# Fitting a nanobody to an ATP-binding cassette protein

How can one binder cover a surface where greasy and charged side chains lie close together? Burying nonpolar groups is favorable, but a charge stripped of water needs a partner. That is the problem posed by this largely helical site on an ATP-binding cassette domain-containing protein from Actinomycetes. Every structure and binding verdict here comes from computation rather than experiment.

Target sequence: MRLDRPGGGVLLSGGQLSRHSGEFIAVVGASGSGKSTLLRALAGLHPPREGSVHLDARPLSDTAADRDSLTLRRIQYIGQNPRDELNPAHRATGIVSRPLRTFTGLPRAAARQAALGALASLGLDPEAARRRPGGLSGGQRQRVALARAVAARPGILLADEVTSALDAETAAALLDVLDGLRADGLAVLMATHDPDVAARADRVLRLDAGALVPLPTPDQPEGTR

Starting nanobody: QVQLQESGGGLVQPGGSLRLSCAASGRISSDDAMSWFRQAPGKEREFVATALWSGGSAFYADSVQGRFTVSRDNAKNTVYLQMNSLKPEDTAVYYCAIINLFRLRSGGVYWGQGTQVTVSS

Predicted structure:
């Protein structure tokens, strides 16, 4: 895969990344190293100059919208700022239930109930879950963004600095929720500059000088997952 | 994995009552949405009722509001649908489902096998 920097030059030249079911891969690197561009390319939001993104060893095909819907469901992206990503006119339950209805065809009431359950499992009580984003804390908005992404039934979650604006306790709680989803098969690729977040990953890759370089995962306590 | 088994269907006269049961084998989370759907001959499967396993408000289709009630027995891992004031248009196969966004292996929905309810004079 090859990605160009905005404004010219080469950001990534010759890279391959594969995932395992339930795997957490952290991508680290200096600010401006291109972590967000890499994640956006994998999500189909920034086309690579060369190469392609494969899902289950298959390239994207020219098939009808049904395959496009499947591609959208399989890979989900969460950006760094959930305020910019959440429709301010919609309640949190609506934000979560909409992708669920789109991808599963569930009736409105069933999808709404599933959204309430998802948000409750992330620590939003039913009253908070019925608010619009303007009535939620930053940590609550991030949990809504996560629930929205999971509502699309992904196999892969691409998370771009999703803990960077959270305090340590809230960030740890979000990562604990992701650990639970990984046990059920969700693969996670997360861009982060936080060494404590990277230490929870199964693999750490550094984006450096246009290449993904594996980093060793030194002795970690077994309880820091 | 969760497996769901419905029971309690049968033939009933208009105006009668029937109680459906849905027994789950396997783990049920507090955030599972326990739902009932039905499918009449020649029609698409439609929503009937839903409630969280943890409790709280239940939601009903307009066509059954005030006549049907969802309840659960945590000790028996069972959800119930009490159907009162039954009408011929309630005739359908009734399906129990667990809906949970975080159950990725099943696509977020586990279905039962269905139980027939027939309302006929």

Residues are numbered sequentially along each chain, without an antibody numbering scheme. All mutations are in the binder. Each variant is built on and compared with the baseline, the best design so far, which changes only where stated.

## p.Leu101Asp/p.Phe102Leu

How would you rate p.Leu101Asp/p.Phe102Leu as a change to binding?

Prediction: Harmful, most likely. In the baseline's CDR3 loop, Leu101 rests against the target's Leu100, Ala118 and Ala151, while Phe102 covers target Ala118, Leu122, Val150 and Leu181. The variant has no reliable placement, so its contacts are unknown. A carboxylate plausibly suits this greasy patch poorly, but the mutations' effects cannot be separated.

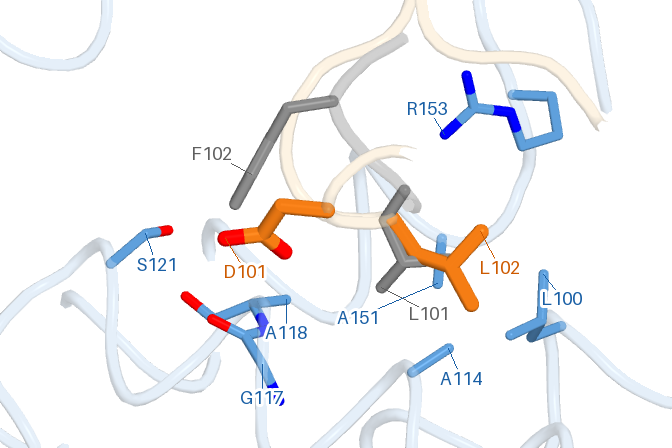
Close-up of p.Leu101Asp/p.Phe102Leu on the earlier pose near target Leu100, Ala118 and Ala151, with old side chains gray, new ones orange and target residues blue. These views use one predicted model apiece and draw its polar contacts as dashes; a bond that most other predictions lack is treated as absent in the text.

## p.Leu101Thr/p.Gly108Asp

Is p.Leu101Thr/p.Gly108Asp likely to make the binder stickier?

Prediction: No, likely less sticky, and the model cannot settle on a pose. Threonine is shorter and more polar than leucine, so it may cover the nonpolar patch less well. Gly108, also in CDR3, only grazes target Arg153 in the baseline, and nothing shows aspartate pairing with that charge.

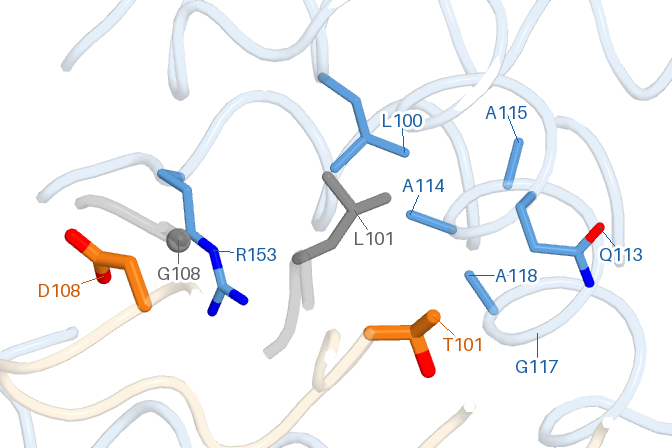
Close-up of p.Leu101Thr/p.Gly108Asp with target Leu100, Ala118 and Arg153.

## p.Ile99Pro

True or false: would p.Ile99Pro cost the binder some binding?

Prediction: True, binding is lost. Ile99 of CDR3 leans on the target's Leu106 and Ala114, whereas the variant's position is uncertain. Proline has less reach and restricts the backbone, which may not suit the loop in its present arrangement.

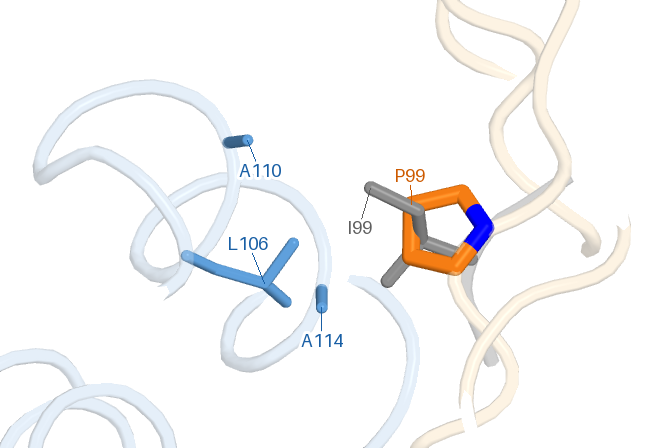
Close-up of p.Ile99Pro on the earlier pose, with target Leu106, Ala110 and Ala114.

## p.Leu101Glu

How does p.Leu101Glu rate as a change to binding?

Prediction: Harmful, most likely, with no dependable pose. This variant isolates binder position 101. Glutamate brings a charge where leucine meets the target's leucine and alanines, and the likely cost is removing water from that charge without compensation.

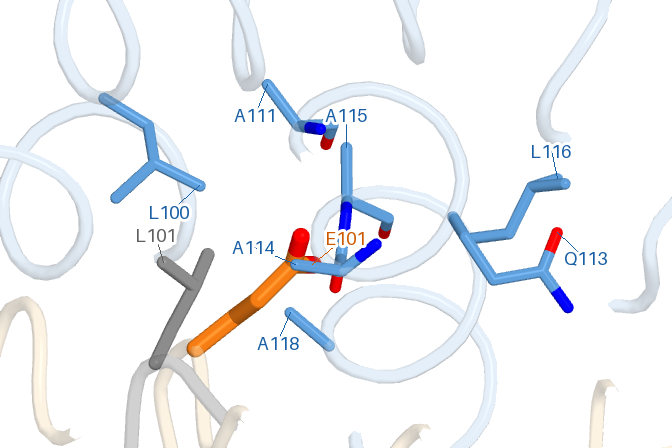
Close-up of p.Leu101Glu on the earlier pose, with target Leu100, Ala114 and Ala118.

## p.Thr50Asp/p.Arg105Ala

Should p.Thr50Asp/p.Arg105Ala make the binder stickier?

Prediction: No, likely less sticky. In the baseline, Thr50 of CDR2 touches target Gln113, and Arg105 of CDR3 forms a salt bridge with target Asp184. Alanine cannot supply that bridge, and aspartate adds a charge beside the glutamine. The variant docks too uncertainly to show which matters.

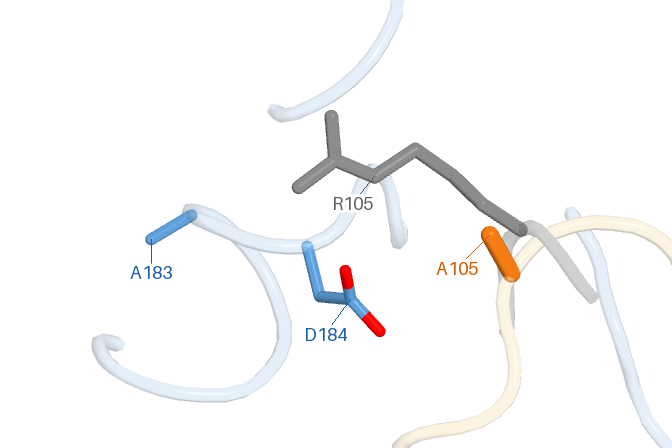
Close-up of p.Arg105Ala on the earlier pose, with target Ala183 and Asp184.

## p.Phe59Trp

True or false: would p.Phe59Trp give up some binding?

Prediction: True, binding weakens. Phe59 of CDR2 lies against the target's Arg112 and Gln113. Tryptophan can stack on arginine, but no convincing pose emerges here. Its larger ring may be hard to accommodate among these polar side chains.

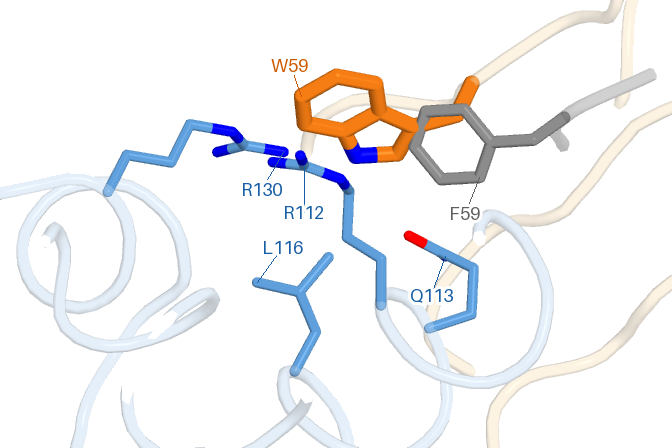
Close-up of p.Phe59Trp with target Arg112, Gln113 and Arg130.

## p.Leu52Tyr/p.Phe59Tyr

How would you rate p.Leu52Tyr/p.Phe59Tyr?

Prediction: Harmful, most likely. Leu52 of CDR2 sits against target Gln113 and Gly117, and Phe59 against target Arg112 and Gln113. Each tyrosine brings a hydroxyl that needs room and a partner or water. Without a trustworthy pose, the cause remains open.

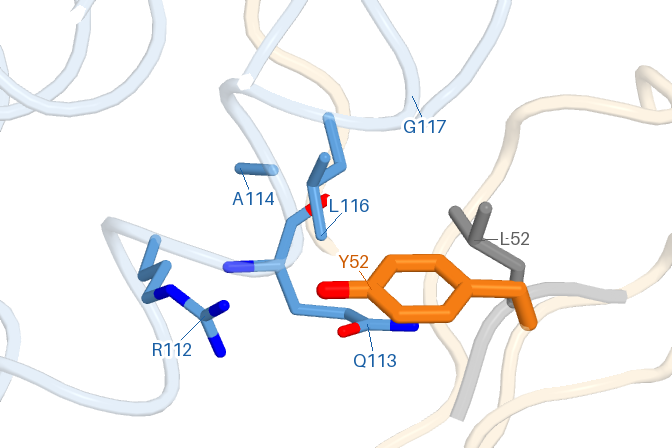
Close-up of p.Leu52Tyr on the earlier pose, with target Gln113, Leu116 and Gly117.

## p.Leu52Phe/p.Phe59Asp

Is p.Leu52Phe/p.Phe59Asp likely to make the binder stickier?

Prediction: Yes, likely stickier. Phe52 keeps leucine's contact with target Gly117 and trades Gln113 for the nonpolar Leu116 and Pro126. Where a ring only rested on the surface, Asp59 forms salt bridges with target Arg112 and Arg130 and a hydrogen bond with Gln113. Both matches make chemical sense, though this variant cannot divide the credit.

Elsewhere, the binder's framework residues Phe37 and Phe47 gain contacts, while its Asp31 loses a hydrogen bond to target Ser121. Both mutations join the baseline.

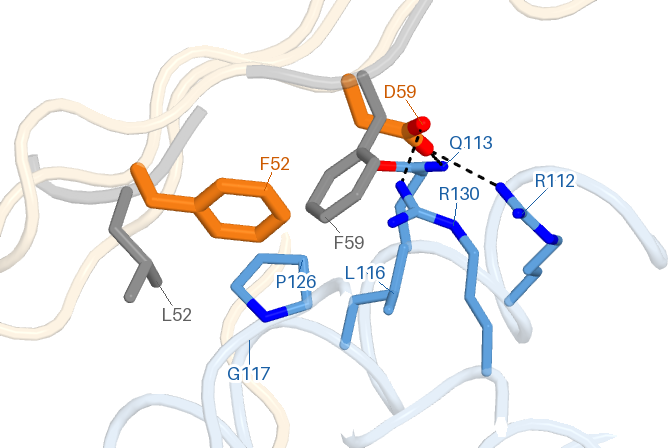
Close-up of p.Leu52Phe/p.Phe59Asp, with the binders overlaid, near target Arg112, Leu116, Pro126 and Arg130.

## p.Gly107Thr/p.Gly108Asp/p.Val109Asp

True or false: would p.Gly107Thr/p.Gly108Asp/p.Val109Asp cost some binding?

Prediction: True, much binding is lost, along with any clear pose. In the baseline, Gly107 skims the target's Thr104, Leu106 and Arg153, Val109 brushes its Leu106, and Gly108 makes no lasting contact. Such light contacts hardly explain the drop. Replacing flexible glycines and adding charges may distort CDR3.

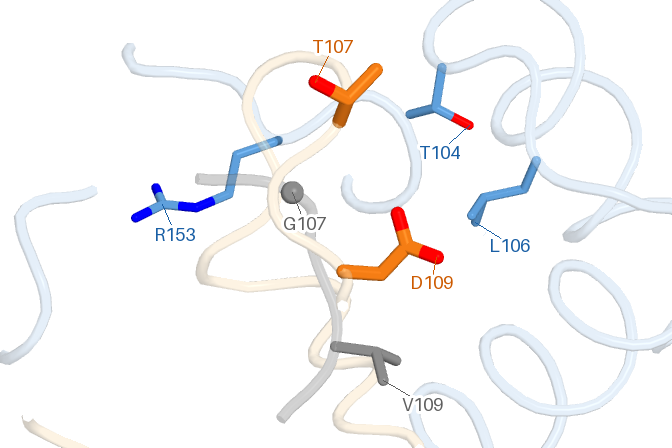
Close-up of p.Gly107Thr/p.Val109Asp with target Thr104, Leu106 and Arg153.

## p.Phe102Leu

How does p.Phe102Leu rate on its own?

Prediction: Neutral, most likely. Leucine retains phenylalanine's contacts with target Ala118, Val177 and Leu181 but lets go of Ser121 and Val150. Meanwhile, binder Trp53 reaches target Ala120, and binder Leu104 reaches target Arg153. The ring appears dispensable, which points toward p.Leu101Asp as the trouble in the first variant. The baseline keeps Phe102.

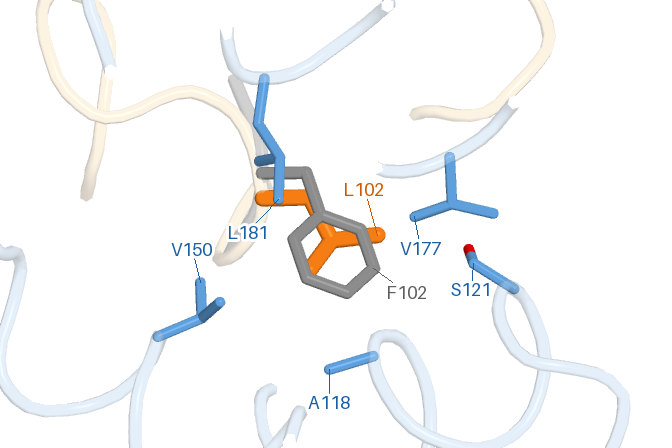
Close-up of p.Phe102Leu with target Ala118, Val150, Val177 and Leu181.

## p.Thr50Val/p.Leu101Phe

Would p.Thr50Val/p.Leu101Phe make the binder stickier?

Prediction: No, likely less sticky, and its placement is unresolved. Baseline Thr50 now hydrogen-bonds to target Gln113, which valine's side chain cannot do. Leu101 nestles among target Leu100, Ala118, Val150 and Ala151, where a rigid ring may fit poorly despite being nonpolar. Either mutation could be responsible.

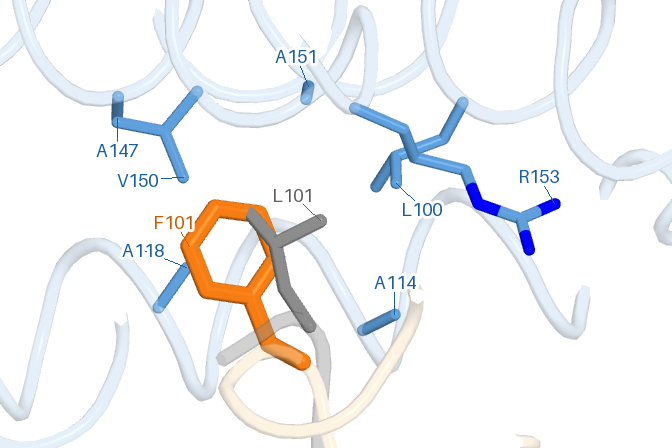
Close-up of p.Leu101Phe with target Leu100, Ala118, Val150 and Ala151.

## p.Asp59Leu

True or false: would p.Asp59Leu sacrifice some binding?

Prediction: True, and the loss is large. Leucine has a similar shape to aspartate but cannot form its salt bridges with target Arg112 and Arg130 or its hydrogen bond with Gln113. No credible pose remains. This single mutation suggests that the baseline depends heavily on those polar contacts.

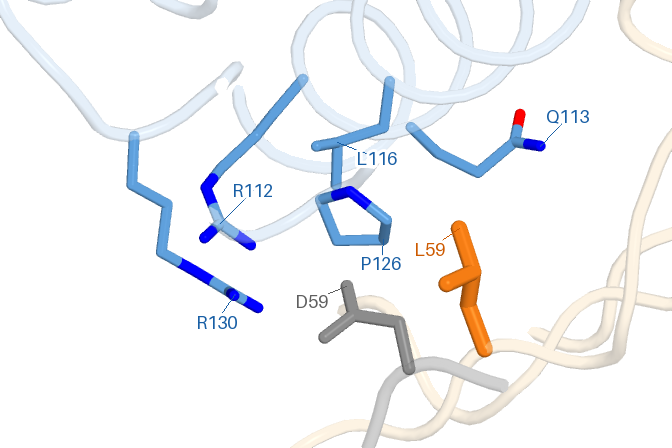
Close-up of p.Asp59Leu with target Arg112, Gln113 and Arg130.

## p.Asp31Asn

How would you rate p.Asp31Asn?

Prediction: Beneficial, most likely. Asp31 of CDR1 merely touches target Ser121 in the baseline, whereas Asn31 hydrogen-bonds to it. An amide can both donate and accept hydrogen bonds and is easier to remove from water than a carboxylate, which may explain the gain. Asn31 joins the baseline.

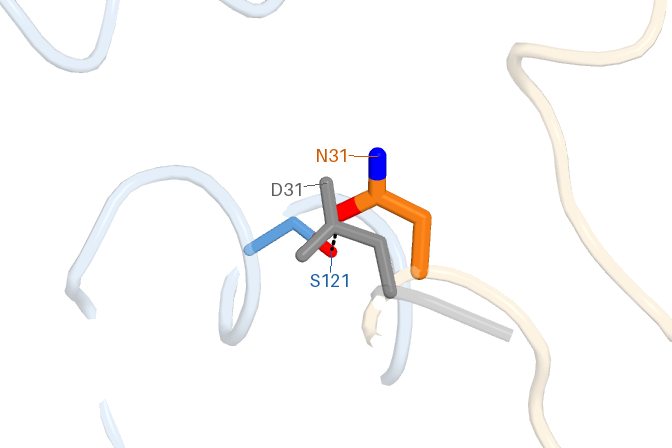
Close-up of p.Asp31Asn with target Ser121.

## p.Ile99Pro/p.Phe102Arg/p.Arg105Phe

Is p.Ile99Pro/p.Phe102Arg/p.Arg105Phe likely to make the binder stickier?

Prediction: Yes, likely much stickier. The pose shifts, and ring and charge exchange roles. Arg102 gives up phenylalanine's contacts with target Ala118, Val150 and Val177 but stays against Leu181. It takes over the salt bridge to target Asp184 and hydrogen-bonds to the backbone of Gly180. Phe105, replacing the arginine that made that bridge, spreads across target Val150, Arg153, Pro154, Leu181, Asp184 and Leu186, with a backbone hydrogen bond to Arg153.

Pro99 keeps isoleucine's contact with target Ala114, leaves Ala110 and Gln113, and gains a backbone hydrogen bond with Ala118. Binder Leu101 moves from target Leu100 toward Leu122 and Ala147, its backbone bonding to Ser121.

The new arrangement seems to cover more nonpolar surface while keeping the acid paired. Proline alone is unfavorable in the starting design, so its effect may depend on context, or the other mutations may outweigh it. All three enter the baseline.

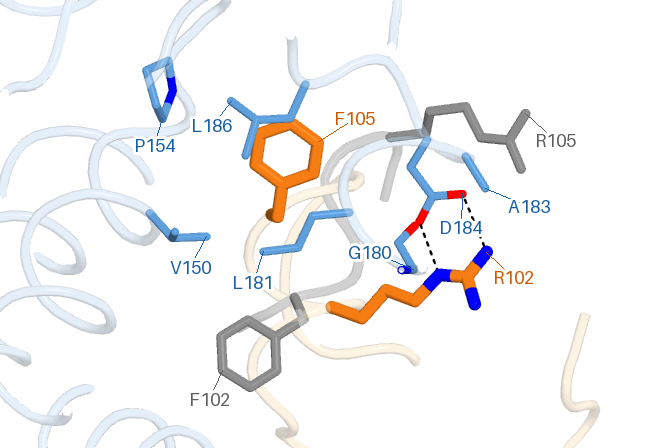
Close-up of p.Phe102Arg/p.Arg105Phe with target Val150, Gly180, Leu181, Asp184 and Leu186.

## p.Val109Gln

True or false: would p.Val109Gln cost some binding?

Prediction: True, binding falls sharply and the pose becomes doubtful. Val109 makes only glancing contact with target Ala114, too little to explain this. Both polar replacements tried here appear in much poorer variants, so valine may help support the shape of CDR3.

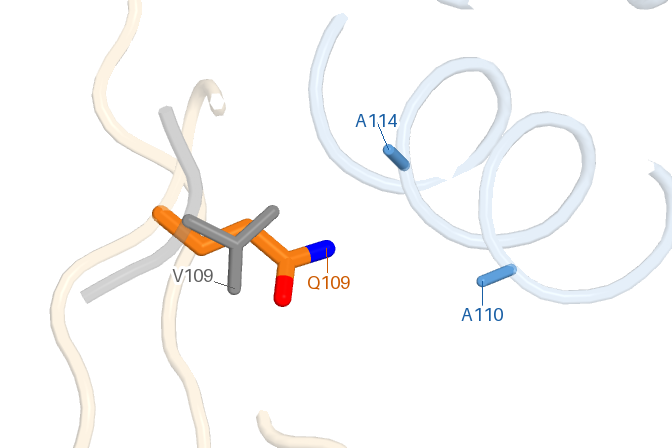
Close-up of p.Val109Gln on the earlier pose, with target Ala110 and Ala114.

## p.Asp59Glu/p.Leu104Met

How does p.Asp59Glu/p.Leu104Met rate as a change to binding?

Prediction: Very harmful, most likely. Glu59 preserves aspartate's links to target Arg112, Arg130 and Gln113. In CDR3, Met104 loses leucine's packing against target Leu100, Ala114 and Ala118 and instead makes a backbone hydrogen bond to Arg153. The lost packing is the visible suspect, but glutamate's extra length could also impose strain.

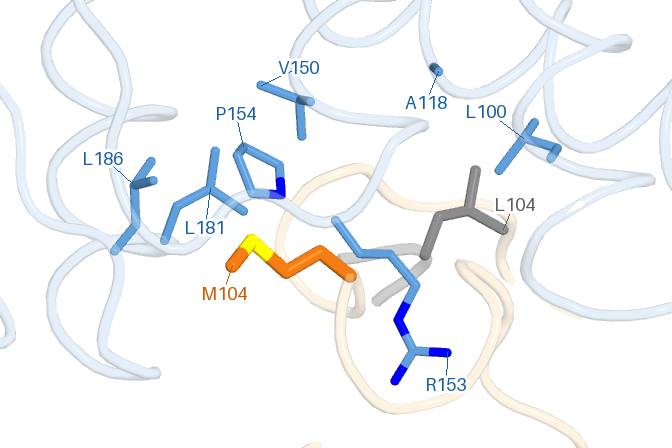
Close-up of p.Leu104Met with target Leu100, Ala118 and Arg153.

## What this target wants from a binder

The best design carries p.Asp31Asn/p.Leu52Phe/p.Phe59Asp/p.Ile99Pro/p.Phe102Arg/p.Arg105Phe. It is predicted to bind far better than the start, with moderate confidence in the modelled interface.

Final nanobody: QVQLQESGGGLVQPGGSLRLSCAASGRISSNDAMSWFRQAPGKEREFVATAFWSGGSADYADSVQGRFTVSRDNAKNTVYLQMNSLKPEDTAVYYCAIPNLRRLFSGGVYWGQGTQVTVSS

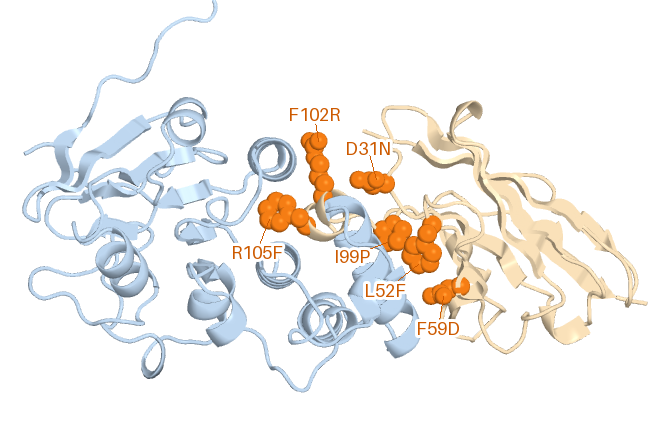
The whole final complex, with the target pale blue, the binder pale orange and side chains that differ from the start as orange spheres.

In CDR2, the predictions favor aspartate at binder position 59, facing target Arg112, Arg130 and Gln113. Beside it, Thr50 offers a hydrogen bond to target Gln113, Phe52 covers target Leu116 and Pro126, and Trp53 meets target Ala120 and Asp125. In CDR1 they prefer asparagine at 31, although its bond to target Ser121 is not evident in the final pose.

In CDR3, they favor leucines at 101 and 104 against the nonpolar surface around target Ala118. They also favor arginine at 102 for target Asp184 and phenylalanine at 105 for the patch around target Val150 and Leu186, a pairing supported only together with Pro99.

The predictions argue against charge at binder position 101, a nonpolar replacement for Asp59, and polar replacements for Val109. Changes to the binder's Thr50, Leu104, Gly107 or Gly108 also deserve caution, though they are tested only in combinations.